# Substitutions in a minibinder against 16S rRNA (uracil(1498)-N(3))-methyltransferase

The binder covers a mostly helical, arginine-rich surface, where alanine, valine and histidine side chains and a few acidic groups lie among the positive charges. This surface belongs to the bacterial 16S rRNA (uracil(1498)-N(3))-methyltransferase. The starting design is an acidic, three-helix minibinder of 67 residues.

Target sequence: MSRSETRIHLPGPLSAGTTINAPDETVRHLRARRLRAGDALTVFDGKGGEYAARVDTLERRDARLTLTEHRLRESEPPRPFLLLQGVAKGDRMDFAVQKGVELGMTRMIPVITARSTVRLGDERAARRRAHWERVAISACEQCGRNRIPRIDTPCTLETAWSMTADHSGVVLDPDGGTSISDLPAPDGGIALLVGPEGGLSNGEVEEAAGQGFARLALGPRILRAETAGIAALTLLQARFGDLARGDRTF

Starting binder: DDDDDFESLVDDLRRLVKRARRGEIDEDEVYDLLIEAIYELGPSNFSDFQIDLLLYYYDFFLDEEEE

The predicted pose of the binder on its target:
Amino acid sequence: MSRSETRIHLPGPLSAGTTINAPDETVRHLRARRLRAGDALTVFDGKGGEYAARVDTLERRDARLTLTEHRLRESEPPRPFLLLQGVAKGDRMDFAVQKGVELGMTRMIPVITARSTVRLGDERAARRRAHWERVAISACEQCGRNRIPRIDTPCTLETAWSMTADHSGVVLDPDGGTSISDLPAPDGGIALLVGPEGGLSNGEVEEAAGQGFARLALGPRILRAETAGIAALTLLQARFGDLARGDRTF
Amino acid sequence: DDDDDFESLVDDLRRLVKRARRGEIDEDEVYDLLIEAIYELGPSNFSDFQIDLLLYYYDFFLDEEEE
């Protein structure tokens, strides 16, 4: 991981063959990554594609970058993967965002569930979305994605159902369900419902099933909530996505 | 553990930035302390992800509305 070329998100517009003055926040990221004048890096604007770049100068508060080559490389999964994530506390939510990005989610809808302990007014909801978007950007820098997954403003589970219409839904049920092998092939995107650290209530699982979500069982051992979400994403991406491929797409 | 250390660092950062905004300390000093902390502690104690968040919070606290 630490051996790969540094990747830095830089809001557009970007153009090959140009030299730019980095914004203050980018200067700090370059310094934090210990880059020096002459170092190569990859720059992306989050909307697809990337640029080969070089650090021309890097000073305490100023940096110049030259963008040399535009590359149309992508690491996106072959279908939409929607993560309905029960809002969790602090670093647990950050972990869910980070690993969701790494495992190929294309959109996250943070949902307030019965066991979510976080209170969200309108302004706090907007700040949380911005924070999680920053987490997603950092995960894209690390994992090589050039498209930043959409992070929605938190909403109730009831509101979220209307956003899943073009997706085959899956919900984890610790009491049993179908196996990954027996899930029907999705017609479009996939939506996965994952609870917060305390899990979903039985009523919430039943409500999801009433919305047409398939109940997925994950083997014979009891998985902790954070493990179950990652495992489910992994299995869905292996079967219906790109995680079973043996090659890297660059 | 790492989570407690990071949250404490974010809290310390917020307090330092607020003091700088009030003119009680030099903003350049806070910036230098932030970069020095990342250099001294980052590779051993914090992931690249946590470092990116710390830098995001520095900008956020500089622009945060008071009252």

Every structure and effect on binding here is a model's prediction, plausible perhaps, but unmeasured. Each mutant carries substitutions in the binder and is compared with the baseline, the best design up to that point.

## Asp32→Met + Ile38→Leu + Tyr39→Ser + Leu53→Tyr

In binder helix 2, Asp32 forms a salt bridge with target Arg60, Ile38 rests on target Ala32, and Tyr39 hydrogen-bonds to target Arg31 and Arg34. Leu53, in helix 3, lies against target His131 and Val135.

The mutant ranks far lower than the starting design. The model cannot place it reliably, so there are no new contacts to read. Losing a charge pair and an aromatic ring may contribute, but no substitution can be singled out.

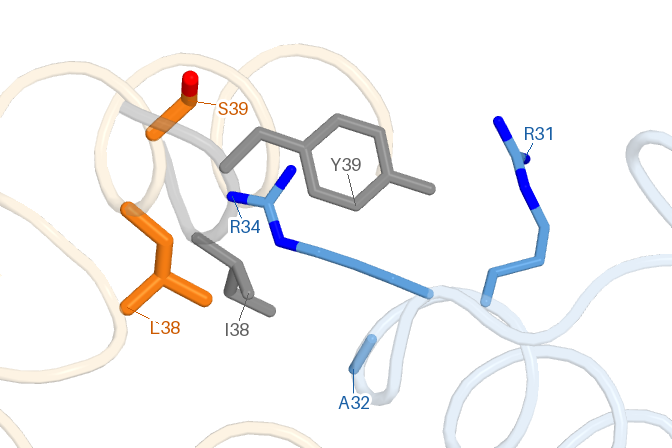
Tyr39→Ser and Ile38→Leu are laid onto the earlier pose near target Arg31, Ala32 and Arg34, with old side chains gray, new ones orange and target residues blue. Only one of the repeated predictions is pictured each time, with dashes for its possible hydrogen bonds; the text goes by what most predictions agree on, which may be fewer bonds.

## Tyr58→Val

Tyr58, in binder helix 3, leans on target Arg28. Predicted affinity increases, and this mutant becomes the baseline.

Val58 makes no lasting target contact, but the binder shifts. Its Asp32 gains a salt bridge with target Arg31, and its Ile35 and Ile51 settle on target Ala32, while its Asp28 loses packing and a backbone hydrogen bond with target Arg60. The benefit seems indirect: removing the ring may let the neighboring side chains seat better.

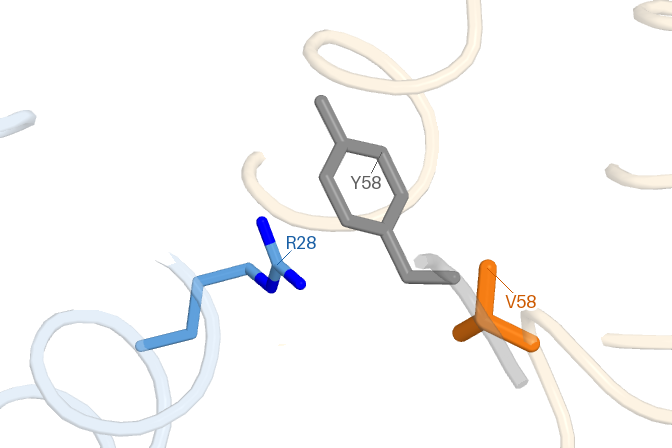
Tyr58→Val is shown with target Arg28.

## Tyr39→Asn + Tyr56→Arg

Tyr39 hydrogen-bonds to the backbone of target Arg31 and lies along target Arg34. Tyr56 contacts target His29, Arg134 and Ser138, with a hydrogen bond to the Arg134 backbone. The pair is disfavored by the calculation.

Asn39 only grazes target Arg34, perhaps because it is too short. Arg56 keeps the backbone bond and adds a salt bridge to target Glu25 and a hydrogen bond to target Ser138. Meanwhile binder Asp52 loses target Ser138, and binder Asp59 loses its salt bridge to target Arg134. Either substitution could be responsible.

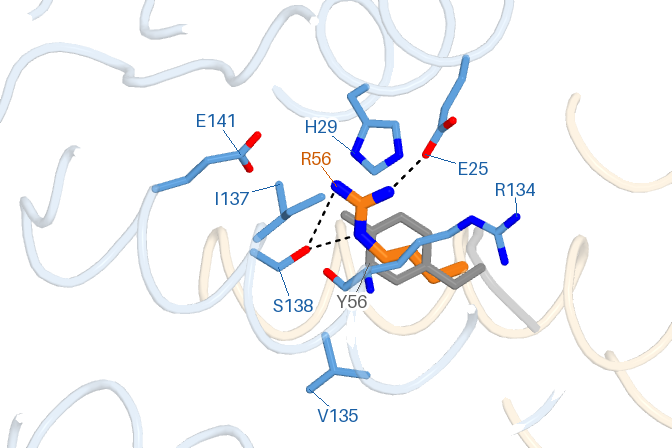
Tyr56→Arg is shown among target Glu25, His29, Arg134 and Ser138.

## Tyr31→Trp + Asp32→Trp + Pro43→Gln + Leu53→His

Tyr31 rests on target Arg28, Asp32 pairs with target Arg31 and Arg60, and loop residue Pro43 meets target Arg34. Leu53 lightly brushes target Asp94, His131 and Val135.

Computed binding goes down sharply, and no dependable pose emerges. Adjacent tryptophans may crowd helix 2 while removing an acid suited to the target's arginines, though the other substitutions could also matter.

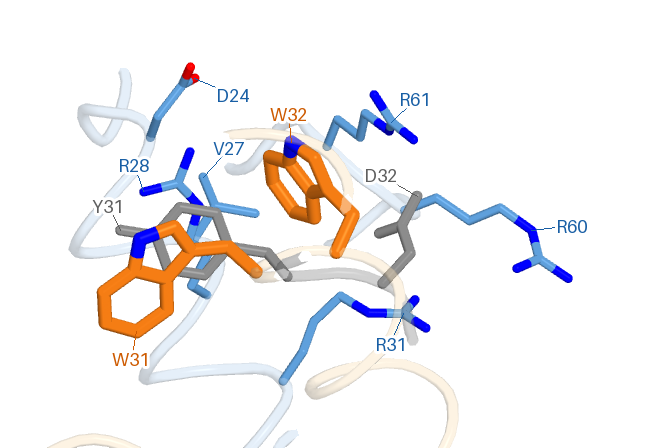
Asp32→Trp and Tyr31→Trp are shown near target Arg28, Arg31, Arg60 and Arg61.

## Tyr56→Gln

The Tyr56 ring sits among target His29, Arg134 and Ser138. With glutamine there, the design ranks lower.

Gln56 hydrogen-bonds to target Ser138 and the Arg134 backbone but no longer meets target His29. Binder Ile35 also leaves target Arg31, and binder Asp59 loses its salt bridge to target Arg134. A neutral amide apparently offers too little to replace the ring's packing.

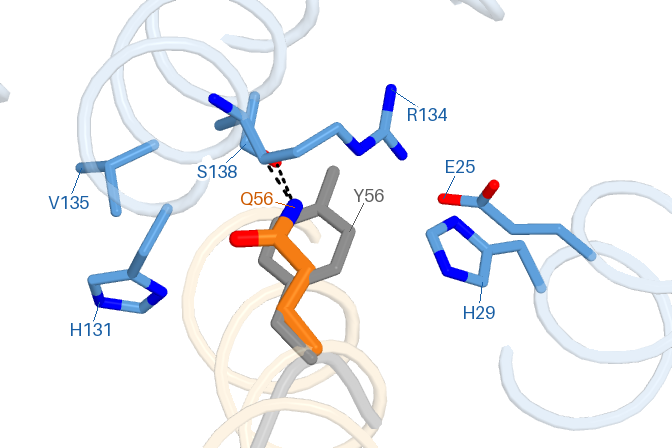
Tyr56→Gln is shown with target His29, Arg134 and Ser138.

## Asp52→Ser + Asp63→Trp

Asp52 hydrogen-bonds to target His29 and Ser138 and pairs with target Arg33, while sitting close to the like charge of target Glu141. Asp63 touches target Arg127. The calculation favors this mutant, and both substitutions are carried forward.

Ser52 hydrogen-bonds to target Ser138 and Glu141, plausibly turning a repulsion into an attraction. Trp63 lies against target Arg127 and makes a backbone hydrogen bond with it. Binder Phe49 gains target Ala139 and Gln142, although binder Tyr56 loses some contacts. How the gain divides between the substitutions is unresolved.

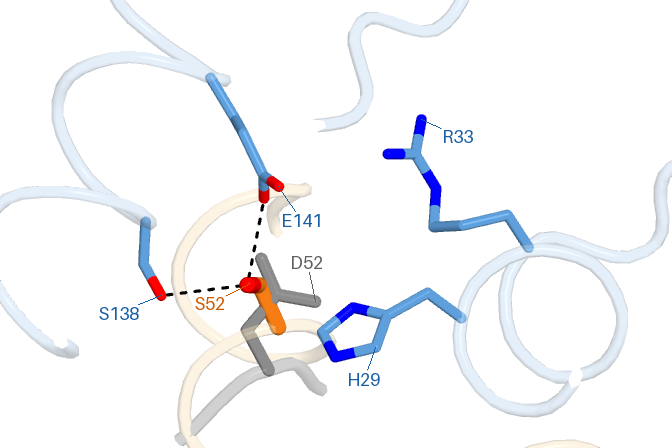
Asp52→Ser is shown among target His29, Arg33, Ser138 and Glu141.

## Phe49→Ile + Ser52→Gln

Phe49 nestles among target Gln98, Val135, Ser138, Ala139 and Gln142, and Ser52 bonds to target Ser138 and Glu141. Predicted affinity decreases greatly.

The model finds no convincing arrangement for the complex. Branched isoleucine may fill the ring's space poorly, glutamine may be too long for position 52, or both.

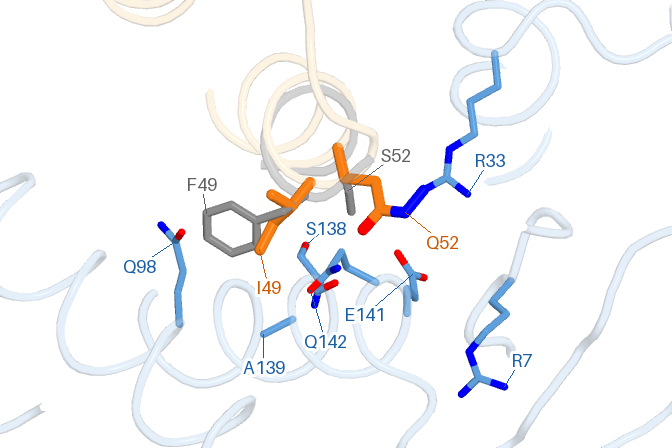
Phe49→Ile and Ser52→Gln are shown near target Gln98, Ser138, Ala139, Glu141 and Gln142.

## Tyr39→Gln + Ser44→Glu + Tyr56→Arg + Phe60→Tyr

Tyr39 engages target Arg34 and the Arg31 backbone, while loop residue Ser44 has no regular partner. Tyr56 now touches target Glu25, His29, Arg134 and Ile137, and Phe60 meets target Arg128 and His131. Computed binding goes up, and all four substitutions enter the baseline.

Gln39 retains the bond to the target Arg31 backbone that the shorter asparagine lacked, and Glu44 just reaches target Arg34. Tyr60 stays on target His131 and hydrogen-bonds to target Arg128. Arg56 forms salt bridges with target Glu25 and Glu141, despite lying near the positive target Arg134.

Arg56 also appeared in a disfavored mutant, so context seems to matter. Replacing binder Asp52 may have opened access to target Glu141, but the accompanying substitutions could equally explain the difference.

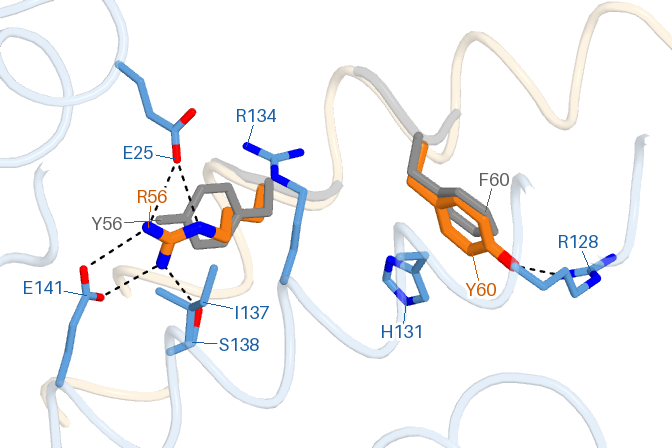
Tyr56→Arg and Phe60→Tyr are shown with target Glu25, Arg128, His131, Arg134 and Glu141.

## Glu67→Gln

The binder's C-terminal Glu67 forms a salt bridge with target Arg124. The mutant ranks about level with the baseline, which is retained.

Gln67 only skims that arginine. An exposed charge pair at a mobile chain end probably contributes little.

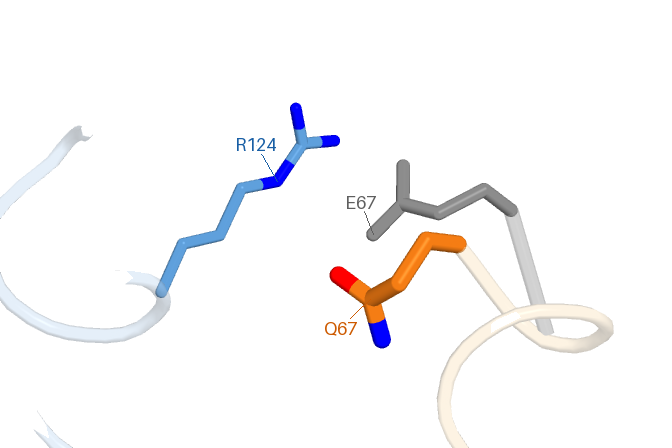
Glu67→Gln is shown beside target Arg124.

## Asp12→Tyr + Glu65→Asp

Neither Asp12 in helix 1 nor Glu65 in helix 3 consistently touches the target. Predicted affinity is essentially unchanged, and the pair is not kept.

The new side chains also stay clear of the target, which likely explains the indifference.

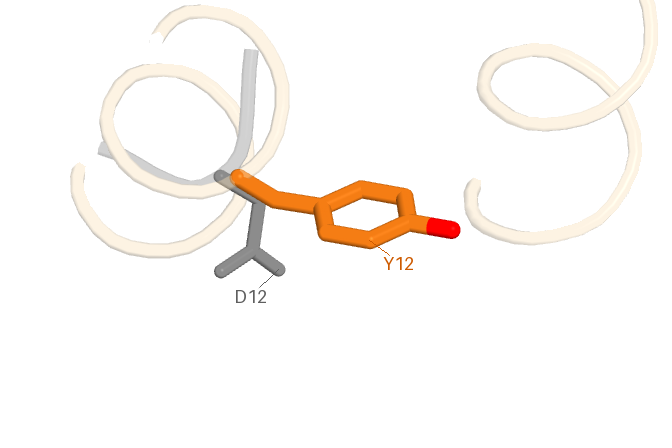
Asp12→Tyr is shown with no target residue near enough to draw.

## Asp28→Lys

Binder Asp28 makes salt bridges with target Arg28 and Arg61. After the charge reversal, computed binding holds roughly steady, and the baseline stands.

Lys28 has only a glancing contact with target Arg61. Its flexible chain may turn toward solvent, and the lost salt bridges appear dispensable.

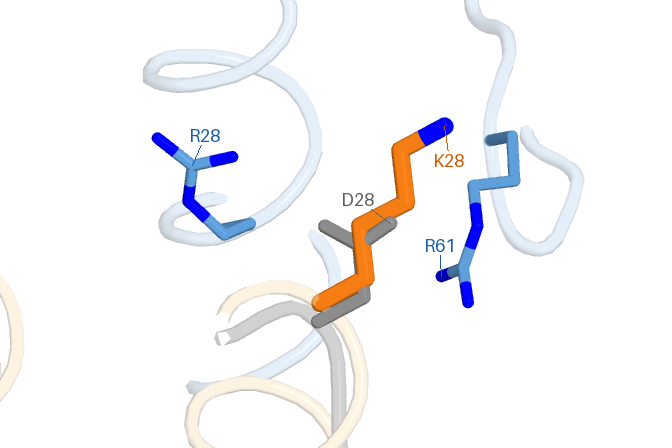
Asp28→Lys is shown with target Arg28 and Arg61.

## Asp28→Tyr + Ile35→Trp + Gln39→Trp + Phe49→Tyr

Asp28 pairs with target Arg28 and Arg61, Ile35 fits against target Arg28, Arg31 and Ala32, and Gln39 bonds to target Arg31 and Arg34. Phe49 occupies the patch around target Ala139. This combination is strongly disfavored by the calculation.

Its placement is too uncertain to assign contacts. Every substitution adds bulk, so crowding is a reasonable guess, but the effect of the Tyr49 hydroxyl cannot be separated from the rest.

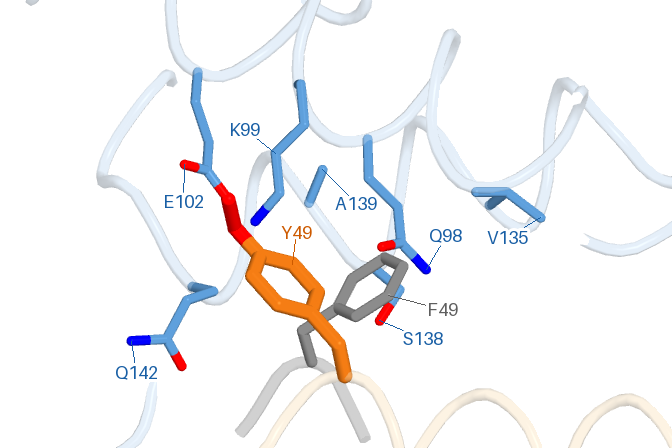
Phe49→Tyr is shown among target Gln98, Val135, Ser138, Ala139 and Gln142.

## Ser47→Thr + Trp63→Glu

Loop residue Ser47 has no stable target contact, whereas Trp63 spreads across target Arg124, Arg127 and Arg128. Predicted affinity decreases.

Thr47 remains out of contact and Glu63 scarcely reaches target Arg127, making position 63 the likelier cause. A broad aromatic ring can lie against arginine side chains, and here that seems worth more than an opposite charge.

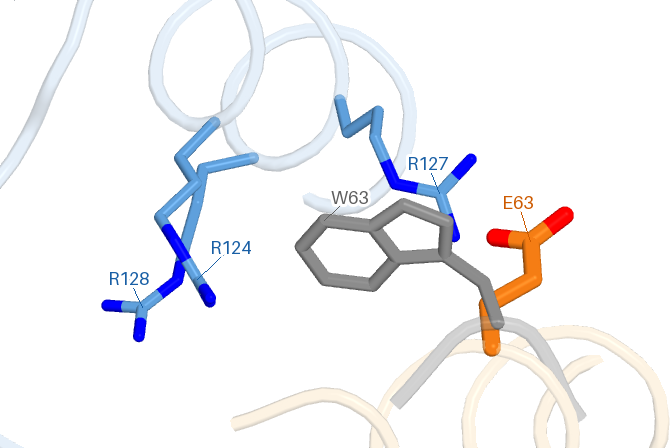
Trp63→Glu is shown with target Arg124, Arg127 and Arg128.

## Phe49→Pro + Leu55→Ala

Phe49 sits against target Gln98, Val135, Ala139 and their neighbors, and Leu55 covers target Arg28 and His29. The mutant ranks much lower.

No trustworthy pose results. Both substitutions remove hydrophobic surface from the interface, and proline may also alter the start of helix 3.

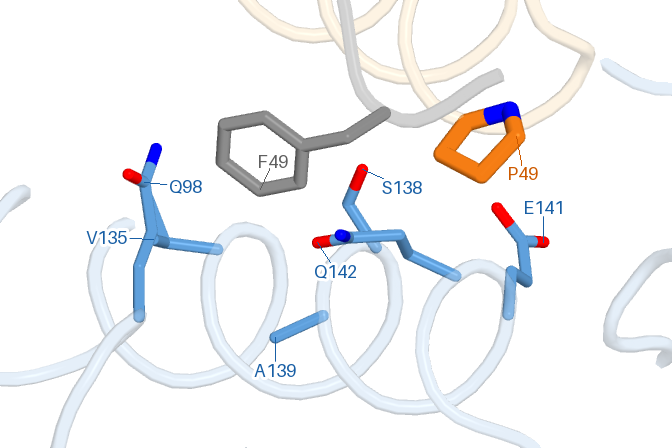
Phe49→Pro is shown near target Gln98, Val135, Ala139 and Gln142.

## Ser52→Gly + Asp59→Pro

Ser52 hydrogen-bonds to target Ser138 and Glu141, and Asp59 holds target Arg127 through a salt bridge and a backbone hydrogen bond. The calculation has no clear preference, so the baseline stays.

Gly52 makes faint contact with target His29, Ser138 and Glu141, as does Pro59 with target Arg127 and Arg134. Being small and uncharged may matter more at position 52 than hydrogen bonding. Glycine and proline usually destabilize helices, and the contacts do not explain why they are tolerated.

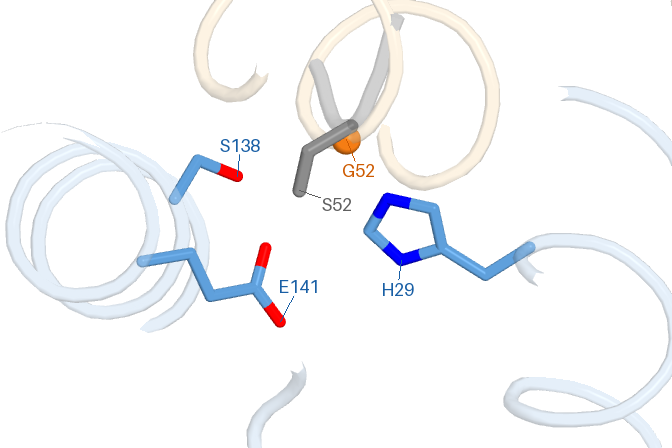
Ser52→Gly is shown with target His29, Ser138 and Glu141.

## Tyr31→Glu + Gln39→Met + Ile51→Tyr + Glu67→Gln

Tyr31 lies on target Arg28, Gln39 bonds to target Arg31 and Arg34, Ile51 contacts target Arg33, and Glu67 pairs with target Arg124. Computed binding goes down steeply.

The model cannot settle on a pose. Glu67→Gln was neutral alone, which points to the other substitutions: glutamate removes a ring, methionine lacks a side-chain hydrogen-bond donor, and tyrosine may crowd target Arg33.

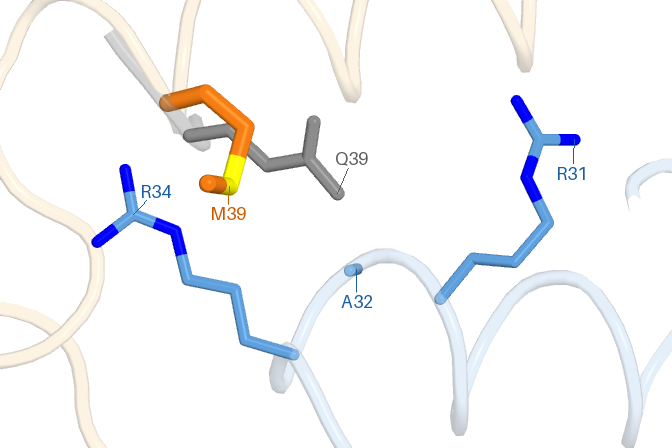
Gln39→Met is laid onto the earlier pose beside target Arg31, Ala32 and Arg34.

## The resulting design

The best design carries Tyr39→Gln + Ser44→Glu + Asp52→Ser + Tyr56→Arg + Tyr58→Val + Phe60→Tyr + Asp63→Trp. It ranks far higher than the starting binder, and its interface is predicted with confidence.

Final binder: DDDDDFESLVDDLRRLVKRARRGEIDEDEVYDLLIEAIQELGPENFSDFQISLLLRYVDYFLWEEEE

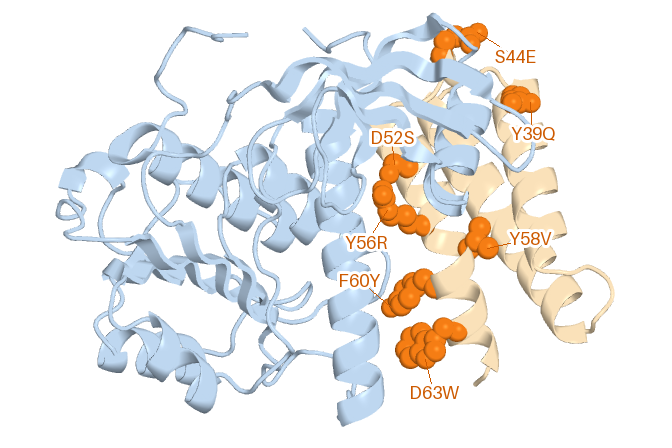
The whole final complex is shown with the target pale blue, the binder pale orange and side chains that differ from the start as orange spheres.

## What this target wants from a binder

Along binder helix 3, the predictions favor Phe49 against the target's Val135 and Ala139, a small uncharged residue at 52 facing target Glu141, and aliphatic Ile51 and Leu55 alongside. Position 56 prefers tyrosine to glutamine, and accepts arginine in a design where it reaches target Glu25 and Glu141. Valine is preferred to tyrosine at 58, and aromatics at 60 and 63 suit target His131 and the nearby arginines.

On binder helix 2, the favored design keeps an acid at 32 for target Arg31 and Arg60, an aliphatic side chain at 35, and a donor at 39 long enough to reach the target Arg31 backbone. Most of these preferences are inferred from combined substitutions and remain tentative.

Binder positions 12, 28, 65 and 67 tolerate some change. The predictions argue against loading helix 2 with bulky rings, disturbing Phe49 together with its neighbors, or trading Trp63 for an acid merely because the target surface is positive.